Scientist: The starting design is a 77-residue minibinder against archaeal ribonuclease P protein component 2.

Target: MSIAPTLRPNKRYIAFKVNIEGPIKTQEAVKTILREATGFFGENTASRFGLWLTEFDEEKKQGILSCNRKYKGEAVAALTLIGSVGGSDASFQVLGVSGTIKALKRKFLKDGSNMSAL

Starting design: MSERELRREERKVEALIEKVAYVKKNRPEVFETVAAVAFRYIRKFARIYARETGDRREAERKRRKYERKLREVEESQ

This is the structural model for those sequences.
Amino acid sequence: MSIAPTLRPNKRYIAFKVNIEGPIKTQEAVKTILREATGFFGENTASRFGLWLTEFDEEKKQGILSCNRKYKGEAVAALTLIGSVGGSDASFQVLGVSGTIKALKRKFLKDGSNMSAL
Amino acid sequence: MSERELRREERKVEALIEKVAYVKKNRPEVFETVAAVAFRYIRKFARIYARETGDRREAERKRRKYERKLREVEESQ
Repeated sequence: MSIAPTLRPNKRYIAFKVNIEGPIKTQEAVKTILREATGFFGENTASRFGLWLTEFDEEKKQGILSCNRKYKGEAVAALTLIGSVGGSDASFQVLGVSGTIKALKRKFLKDGSNMSAL
Repeated sequence: MSERELRREERKVEALIEKVAYVKKNRPEVFETVAAVAFRYIRKFARIYARETGDRREAERKRRKYERKLREVEESQ
């Protein structure tokens, strides 16, 4: 049995920045997010979130995490609960949520250095 | 599990309760979700404590202690 297509986006995109003293690599960010979400919610539940680190800017320490629409709240909670990266104190600050990456970047990630995305 | 590892798990519970307080003030839209995670971790820790030490009475006292602390956060402004 197939599910009829919906007109609503099936994904949500979460803009975030990482507050950490030292550098953070993309691999560290993704490993931390996935490990912590699994730890907070359990493997079976977290597998439903559809978490994917779509983009991460290592210089600005900012990124875009995608998730299934149904689990937007859980994805935001997972980011908010993270307290360290690789043993260093850190926090993931949610900047905003949108149904498209274009809208997300426009509303929450726009700065003078990223002029091409307008 | 070593005694050091067990204390580390307990500190994780304590830190999570503090984070719930932060979330209530700063990210209230996810407060219920975060509080539910904290309650689950408290119960998980109590099960680990009982299993590793054999002391079910102390495990239950710790569970009630941390659940009370978390309820105090839920009831604060």

How does it sit?

Colleague: Its structure, like every structure and binding outcome here, is a computed estimate rather than a measurement. It covers a largely hydrophobic patch. K19, in the binder's first helix, rests on target L81. In the following loop, R27 meets target V94, and V30 meets target G73 and V76.

Along the second helix, T33 touches target F41, E74 and A77, V34 touches target A77 and L81, and V37 nestles among target F40, F41 and L81. R40 hydrogen-bonds to the backbone of target F40 and leans on target F41. Y41 bonds to the backbone of target G39 and lies against target F40. All swaps are in the binder.

Scientist: What does R40->Y do to affinity?

Colleague: It reduces the predicted affinity. Arginine reaches from the second helix to the backbone of target F40, while the tyrosine design has no reliable placement. A rigid ring may be unable to reproduce that hydrogen bond.

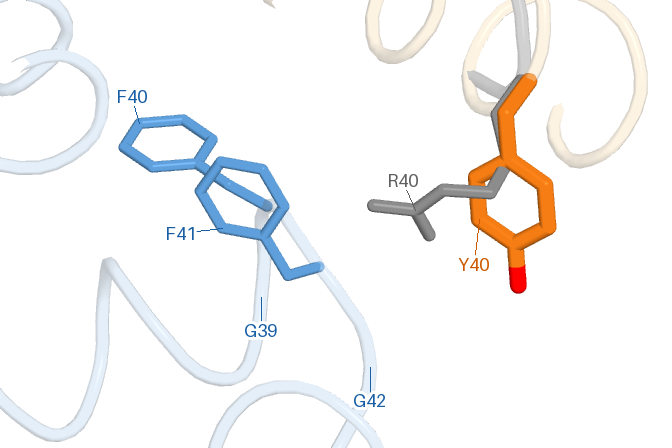
R40->Y overlaid on the parent's pose, with the old side chain gray, the new one orange, and target G39, F40, F41 and G42 blue. The close-ups each come from a single predicted structure, whose polar contacts are dashed; the description keeps to bonds found in a majority of the models.

Scientist: Is R27->K an improvement or a regression over the parent, the best design so far?

Colleague: A predicted regression. The loop arginine lies against target V94, and with lysine the binder's position becomes uncertain. Both are positive, so charge alone seems insufficient here.

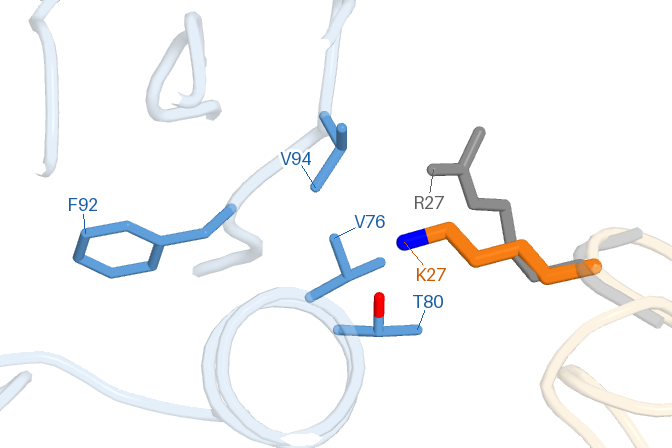
R27->K overlaid on the parent's pose, near target V76, T80, F92 and V94.

Scientist: Does binding rise after K19->E/R40->F/Y41->V?

Colleague: No, it is predicted to fall. This reverses the charge beside target L81 and removes the groups that bond to the target backbone at G39 and F40. No convincing complex emerges, and the blame cannot be divided among the swaps.

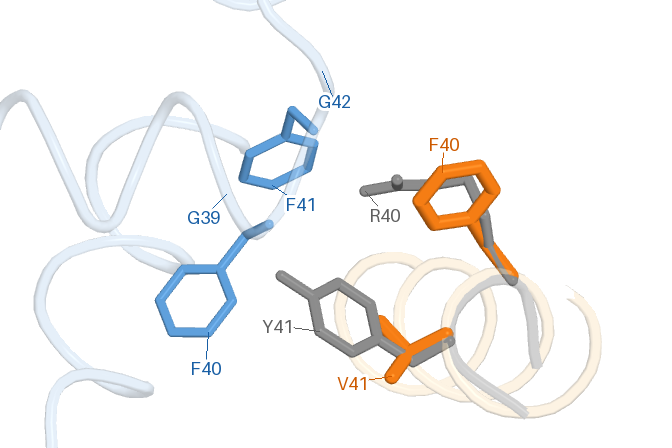
R40->F/Y41->V overlaid on the parent's pose, beside target G39, F40 and F41.

Scientist: How does R40->Q affect affinity?

Colleague: It lowers the computed affinity. Glutamine can donate hydrogen bonds, but it is shorter than arginine and uncharged, so it may hold the backbone of target F40 poorly. Its own contacts are too uncertain to read.

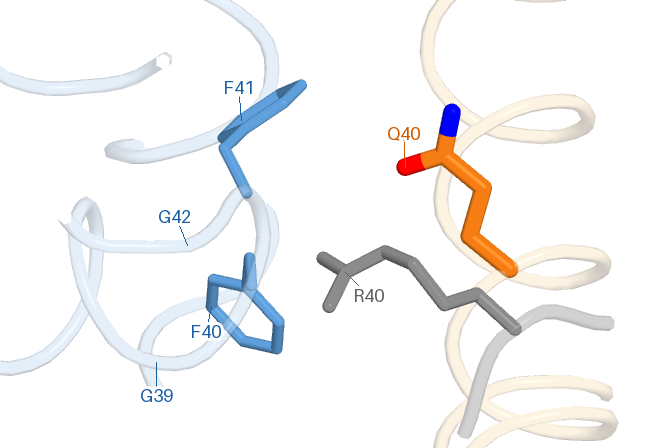
R40->Q beside target G39, F40 and F41.

Scientist: Is T33->I a step forward or back?

Colleague: A large step forward in predicted binding. Isoleucine keeps threonine's contacts with target F41, E74 and A77 and adds target G73. Trading a hydroxyl for more hydrocarbon probably fills this mostly nonpolar spot better. This design becomes the parent.

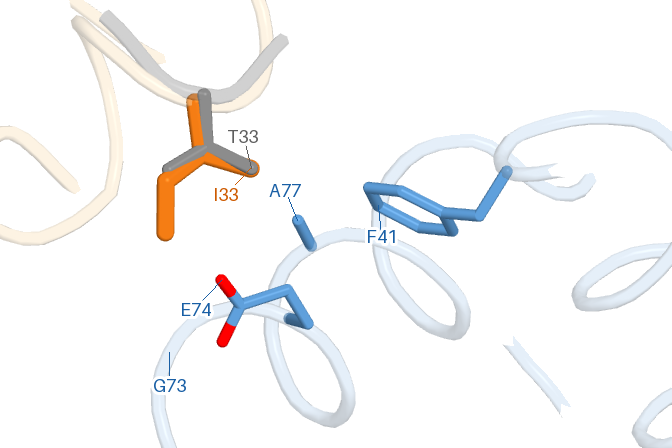
T33->I among target F41, G73, E74 and A77.

Scientist: Does I33->K strengthen binding?

Colleague: No, modelled binding weakens. Lysine forms a salt bridge with target E74 and still touches target G73, but gives up target F41 and A77. Binder Y41 also loses its bond to target G39. The charge pair apparently cannot repay those losses, and isoleucine stays.

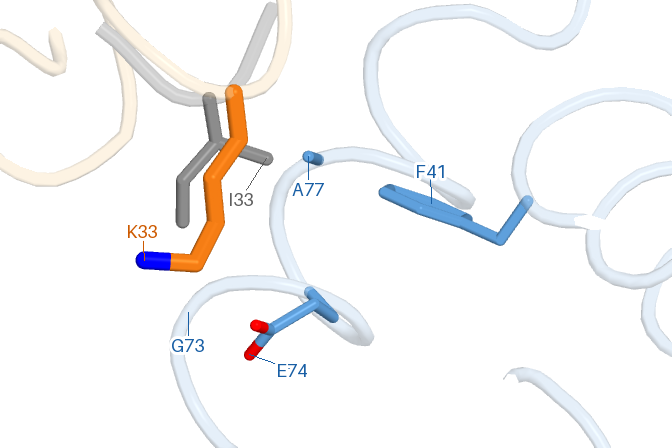
I33->K among target F41, G73, E74 and A77.

Scientist: What happens to affinity with V37->L?

Colleague: It is predicted to drop sharply. Valine fits against target F40, F41 and L81, whereas the leucine design finds no dependable arrangement. Leucine is also hydrophobic, but longer and differently branched, which suggests that shape matters closely here.

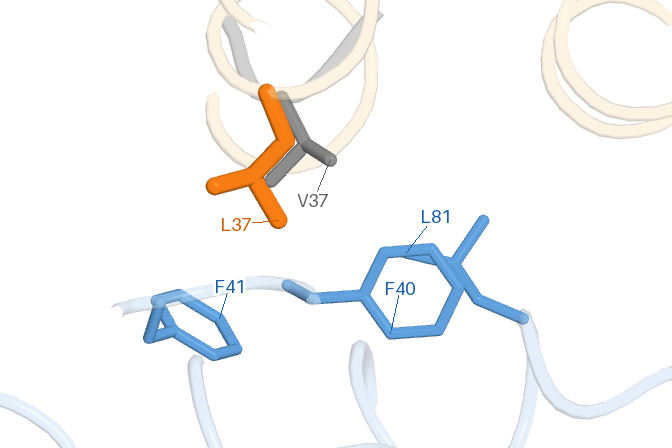
V37->L facing target F40, F41 and L81.

Scientist: Is A15->G better or worse than the parent?

Colleague: Better, by prediction. Neither alanine nor glycine at this first-helix position makes lasting contact with the target, so the contacts do not explain the gain. G15 joins I33 in the parent.

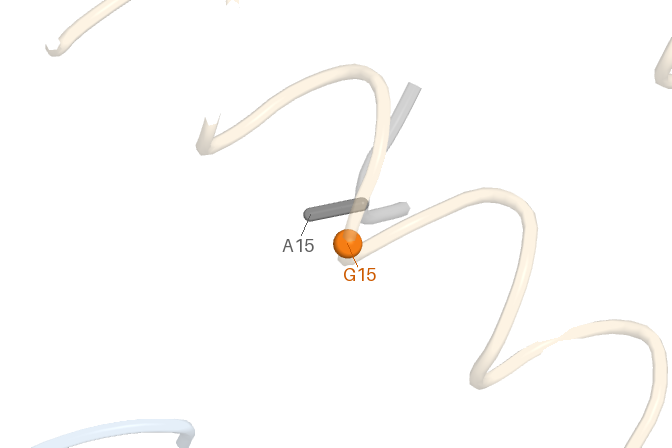
A15->G, with no target residue near enough to show.

Scientist: Does binding increase with R27->Y?

Colleague: No, predicted binding falls steeply. In this parent, arginine both touches target V94 and hydrogen-bonds to its backbone. Tyrosine lies against target V76 and V94 without that bond. Losing this polar link to the target's strand may be part of the cost.

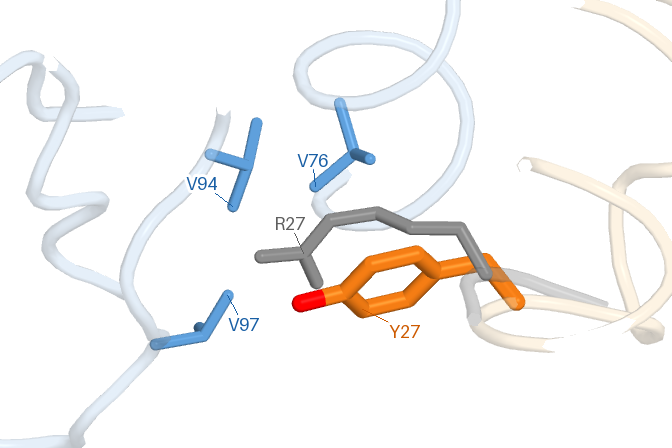
R27->Y near target V76, V94 and V97, with the parent overlaid on the new pose.

Scientist: What does K19->R/R27->K/V37->A do to affinity?

Colleague: It greatly reduces the expected affinity. Position 19 stays on target L81, its backbone hydrogen bond moving from target I82 to L81. K27 keeps the bond to target V94 but loses the packing there. A37 retains target F41 and gives up target F40 and L81. Thinner hydrophobic contact is a plausible cause, though no swap is isolated.

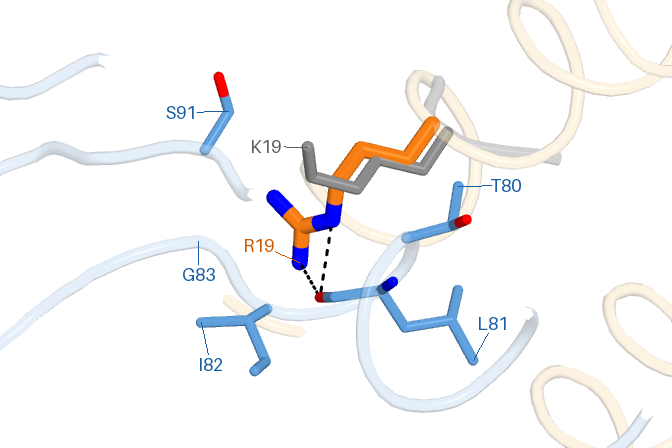
The K19->R swap of this design, near target T80, L81, I82 and G83.

Scientist: Is K19->R/V23->L/R27->N an improvement or a regression?

Colleague: A large predicted regression. In the parent, K19 engages target L81 and I82, V23 in the first helix touches target T80, and R27 holds target V94. The new design cannot be placed with confidence. Leucine might crowd its site, or asparagine might fall short, but their effects cannot be separated.

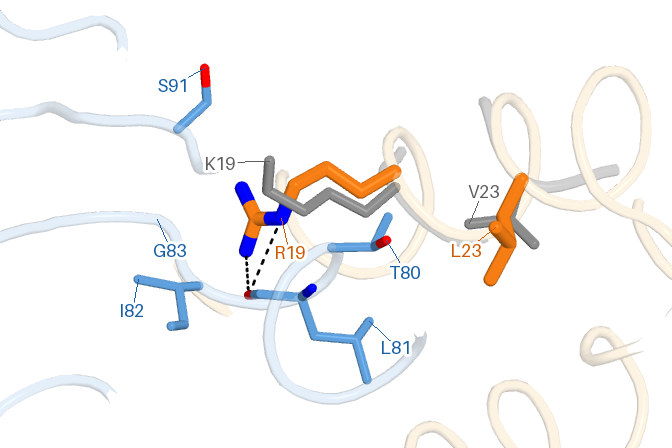
The K19->R/V23->L swaps of this design, near target T80, L81 and I82.

Scientist: Does binding go up after V34->S?

Colleague: Yes, it is predicted to rise. Valine touches target A77 and L81, while the smaller, polar serine keeps only the latter. Binder K19 also loses its bond to target I82, so the contacts offer no clear reason for the gain. S34 is carried forward with G15 and I33.

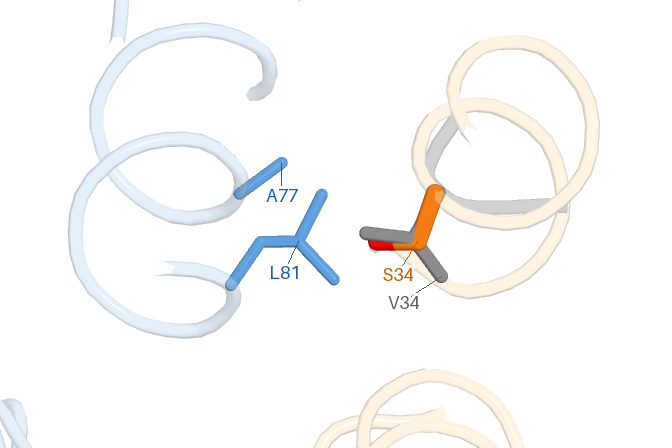
V34->S beside target A77 and L81.

Scientist: On this parent, what does R27->Y do to affinity?

Colleague: It reduces the modelled affinity. This time tyrosine preserves both the packing and the backbone bond at target V94, and it adds target T80. Meanwhile, binder Y22 loses its own contact with that threonine. The two tyrosines may be competing for the same surface.

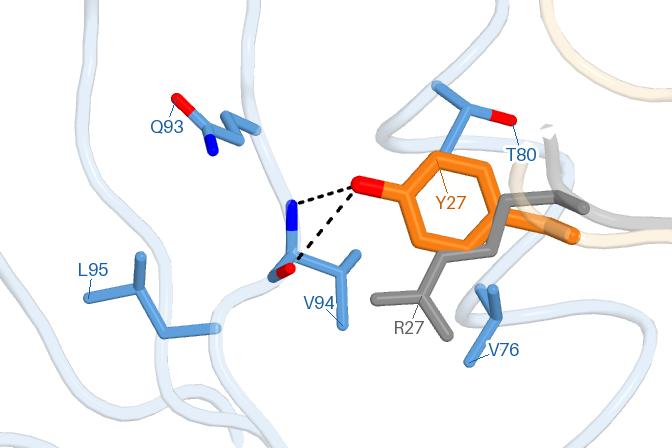
R27->Y near target V76, T80, Q93 and V94.

Scientist: Is K19->R alone a gain or a loss?

Colleague: Neither, as predicted binding is about level with the parent's. Arginine rests on target L81 as lysine does and adds a hydrogen bond to the backbone of target T80. An extra bond need not pay, perhaps because it replaces bonds to water. The parent keeps lysine.

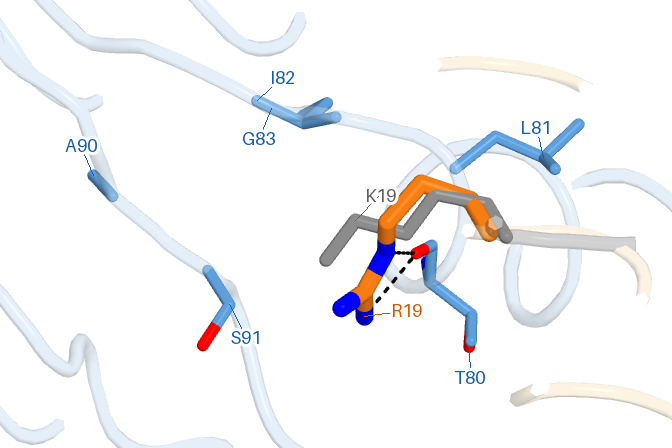
K19->R near target T80, L81, I82 and G83.

Scientist: Does V37->P raise binding?

Colleague: No, computed binding falls a long way. Proline still meets target F40 and F41 but misses target L81, and binder I33 loses target A77. Proline lacks the backbone hydrogen that a helix needs, so it may distort the second helix as well as fitting less well.

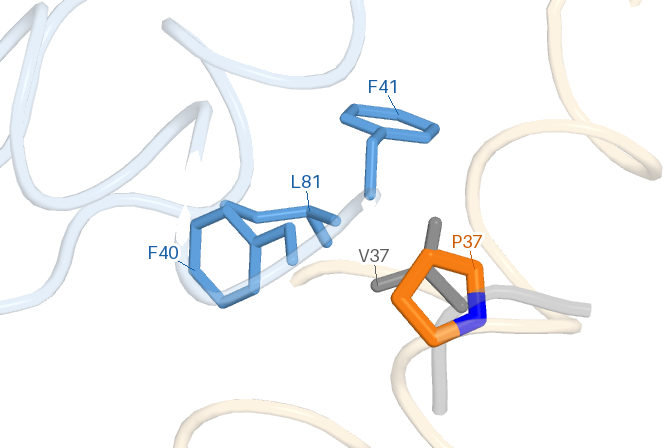
V37->P facing target F40, F41 and L81.

Scientist: How does affinity respond to R43->K?

Colleague: It is expected to stay about the same. Neither side chain at this second-helix position engages the target consistently, and the charge is preserved. The swap is not kept.

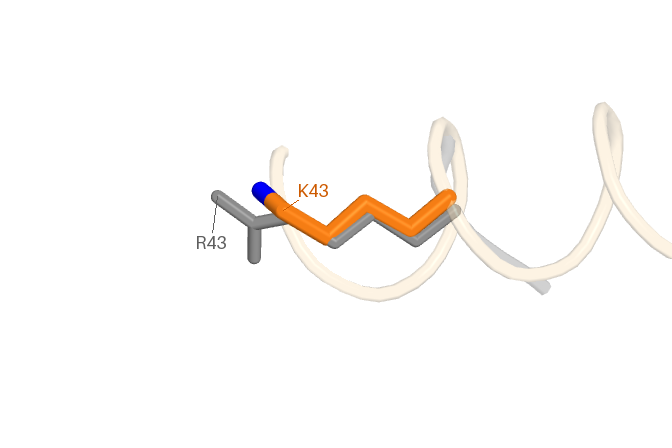
R43->K, with no target residue close enough to appear.

Scientist: Is R40->M an advance or a setback?

Colleague: A major setback in predicted binding. Arginine's bond to the backbone of target F40 and its contact with target F41 both disappear, and methionine makes no lasting contact instead. Binder K19 regains its bond to target I82, evidently without compensating. Methionine is long and flexible, so what it lacks is probably arginine's charged, hydrogen-donating tip.

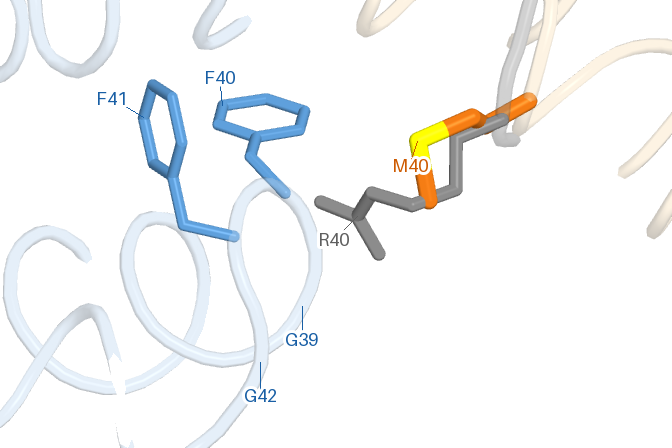
R40->M beside target G39, F40 and F41.

Scientist: Does binding improve with V23->P?

Colleague: No, it is predicted to fall heavily. Valine sits against target T80, and with proline there is no trustworthy pose to inspect. Disruption of the first helix is a reasonable guess.

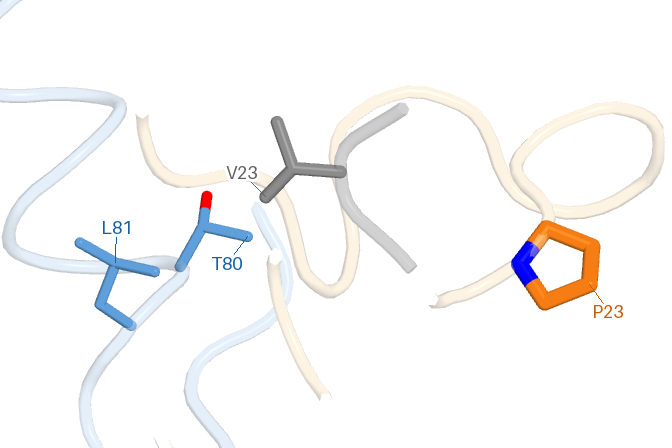
V23->P overlaid on the parent's pose, beside target T80 and L81.

Scientist: What does K19->R/Y22->N/R27->Y do to affinity?

Colleague: It raises the predicted affinity. Where lysine touches only target L81, R19 spreads across target L81, I82 and G83 and bonds to that leucine's backbone. N22 gives up the old tyrosine's contact with target T80. Y27 takes up that surface while keeping the packing and backbone bond at target V94, and binder Y41 recovers its bond to target G39.

On the same parent, K19->R alone is predicted to be neutral and R27->Y alone harmful. Shrinking position 22 may make room for Y27, but Y22->N never appears alone, so the credit belongs to the combination. All three swaps are kept.

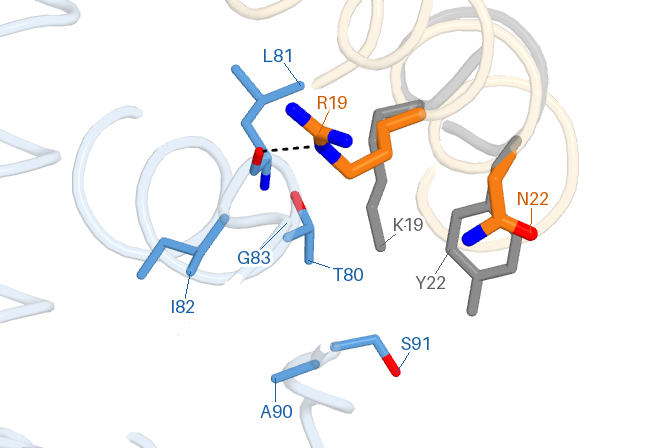
The K19->R/Y22->N swaps of this design, near target T80, L81, I82 and G83.

Scientist: Which design is best overall?

Colleague: That one, which carries A15->G/K19->R/Y22->N/R27->Y/T33->I/V34->S. Its interface is confidently modelled, and its predicted binding is far better than the starting design's.

Final design: MSERELRREERKVEGLIERVANVKKNYPEVFEISAAVAFRYIRKFARIYARETGDRREAERKRRKYERKLREVEESQ

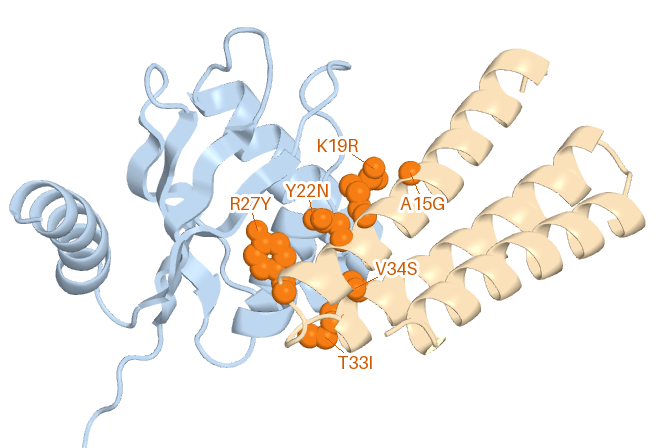
The whole final complex, with the target pale blue, the binder pale orange, and side chains that differ from the start as orange spheres.

Scientist: So what does this target want from a binder?

Colleague: The predictions favor closely fitted hydrophobic side chains on the second helix: isoleucine at 33 against target F41, G73, E74 and A77, and valine at 37 against target F40, F41 and L81. Binder L16 and a small serine at 34 also touch target L81, while binder V30 covers target G73, V76 and A77.

Around that core, they favor side chains that hydrogen-bond to the target's backbone: R40 to target F40, Y41 to target G39, R19 to target L81 and Y27 to target V94. R19 and Y27 are favored as a set with N22, and while Y22 is present, arginine does better at 27. Glycine at 15 helps for reasons the contacts do not show.

They argue against replacing R40 with tyrosine, glutamine or methionine, making position 37 larger or smaller, putting proline at 23 or 37, and trading the packing at 33 for a salt bridge.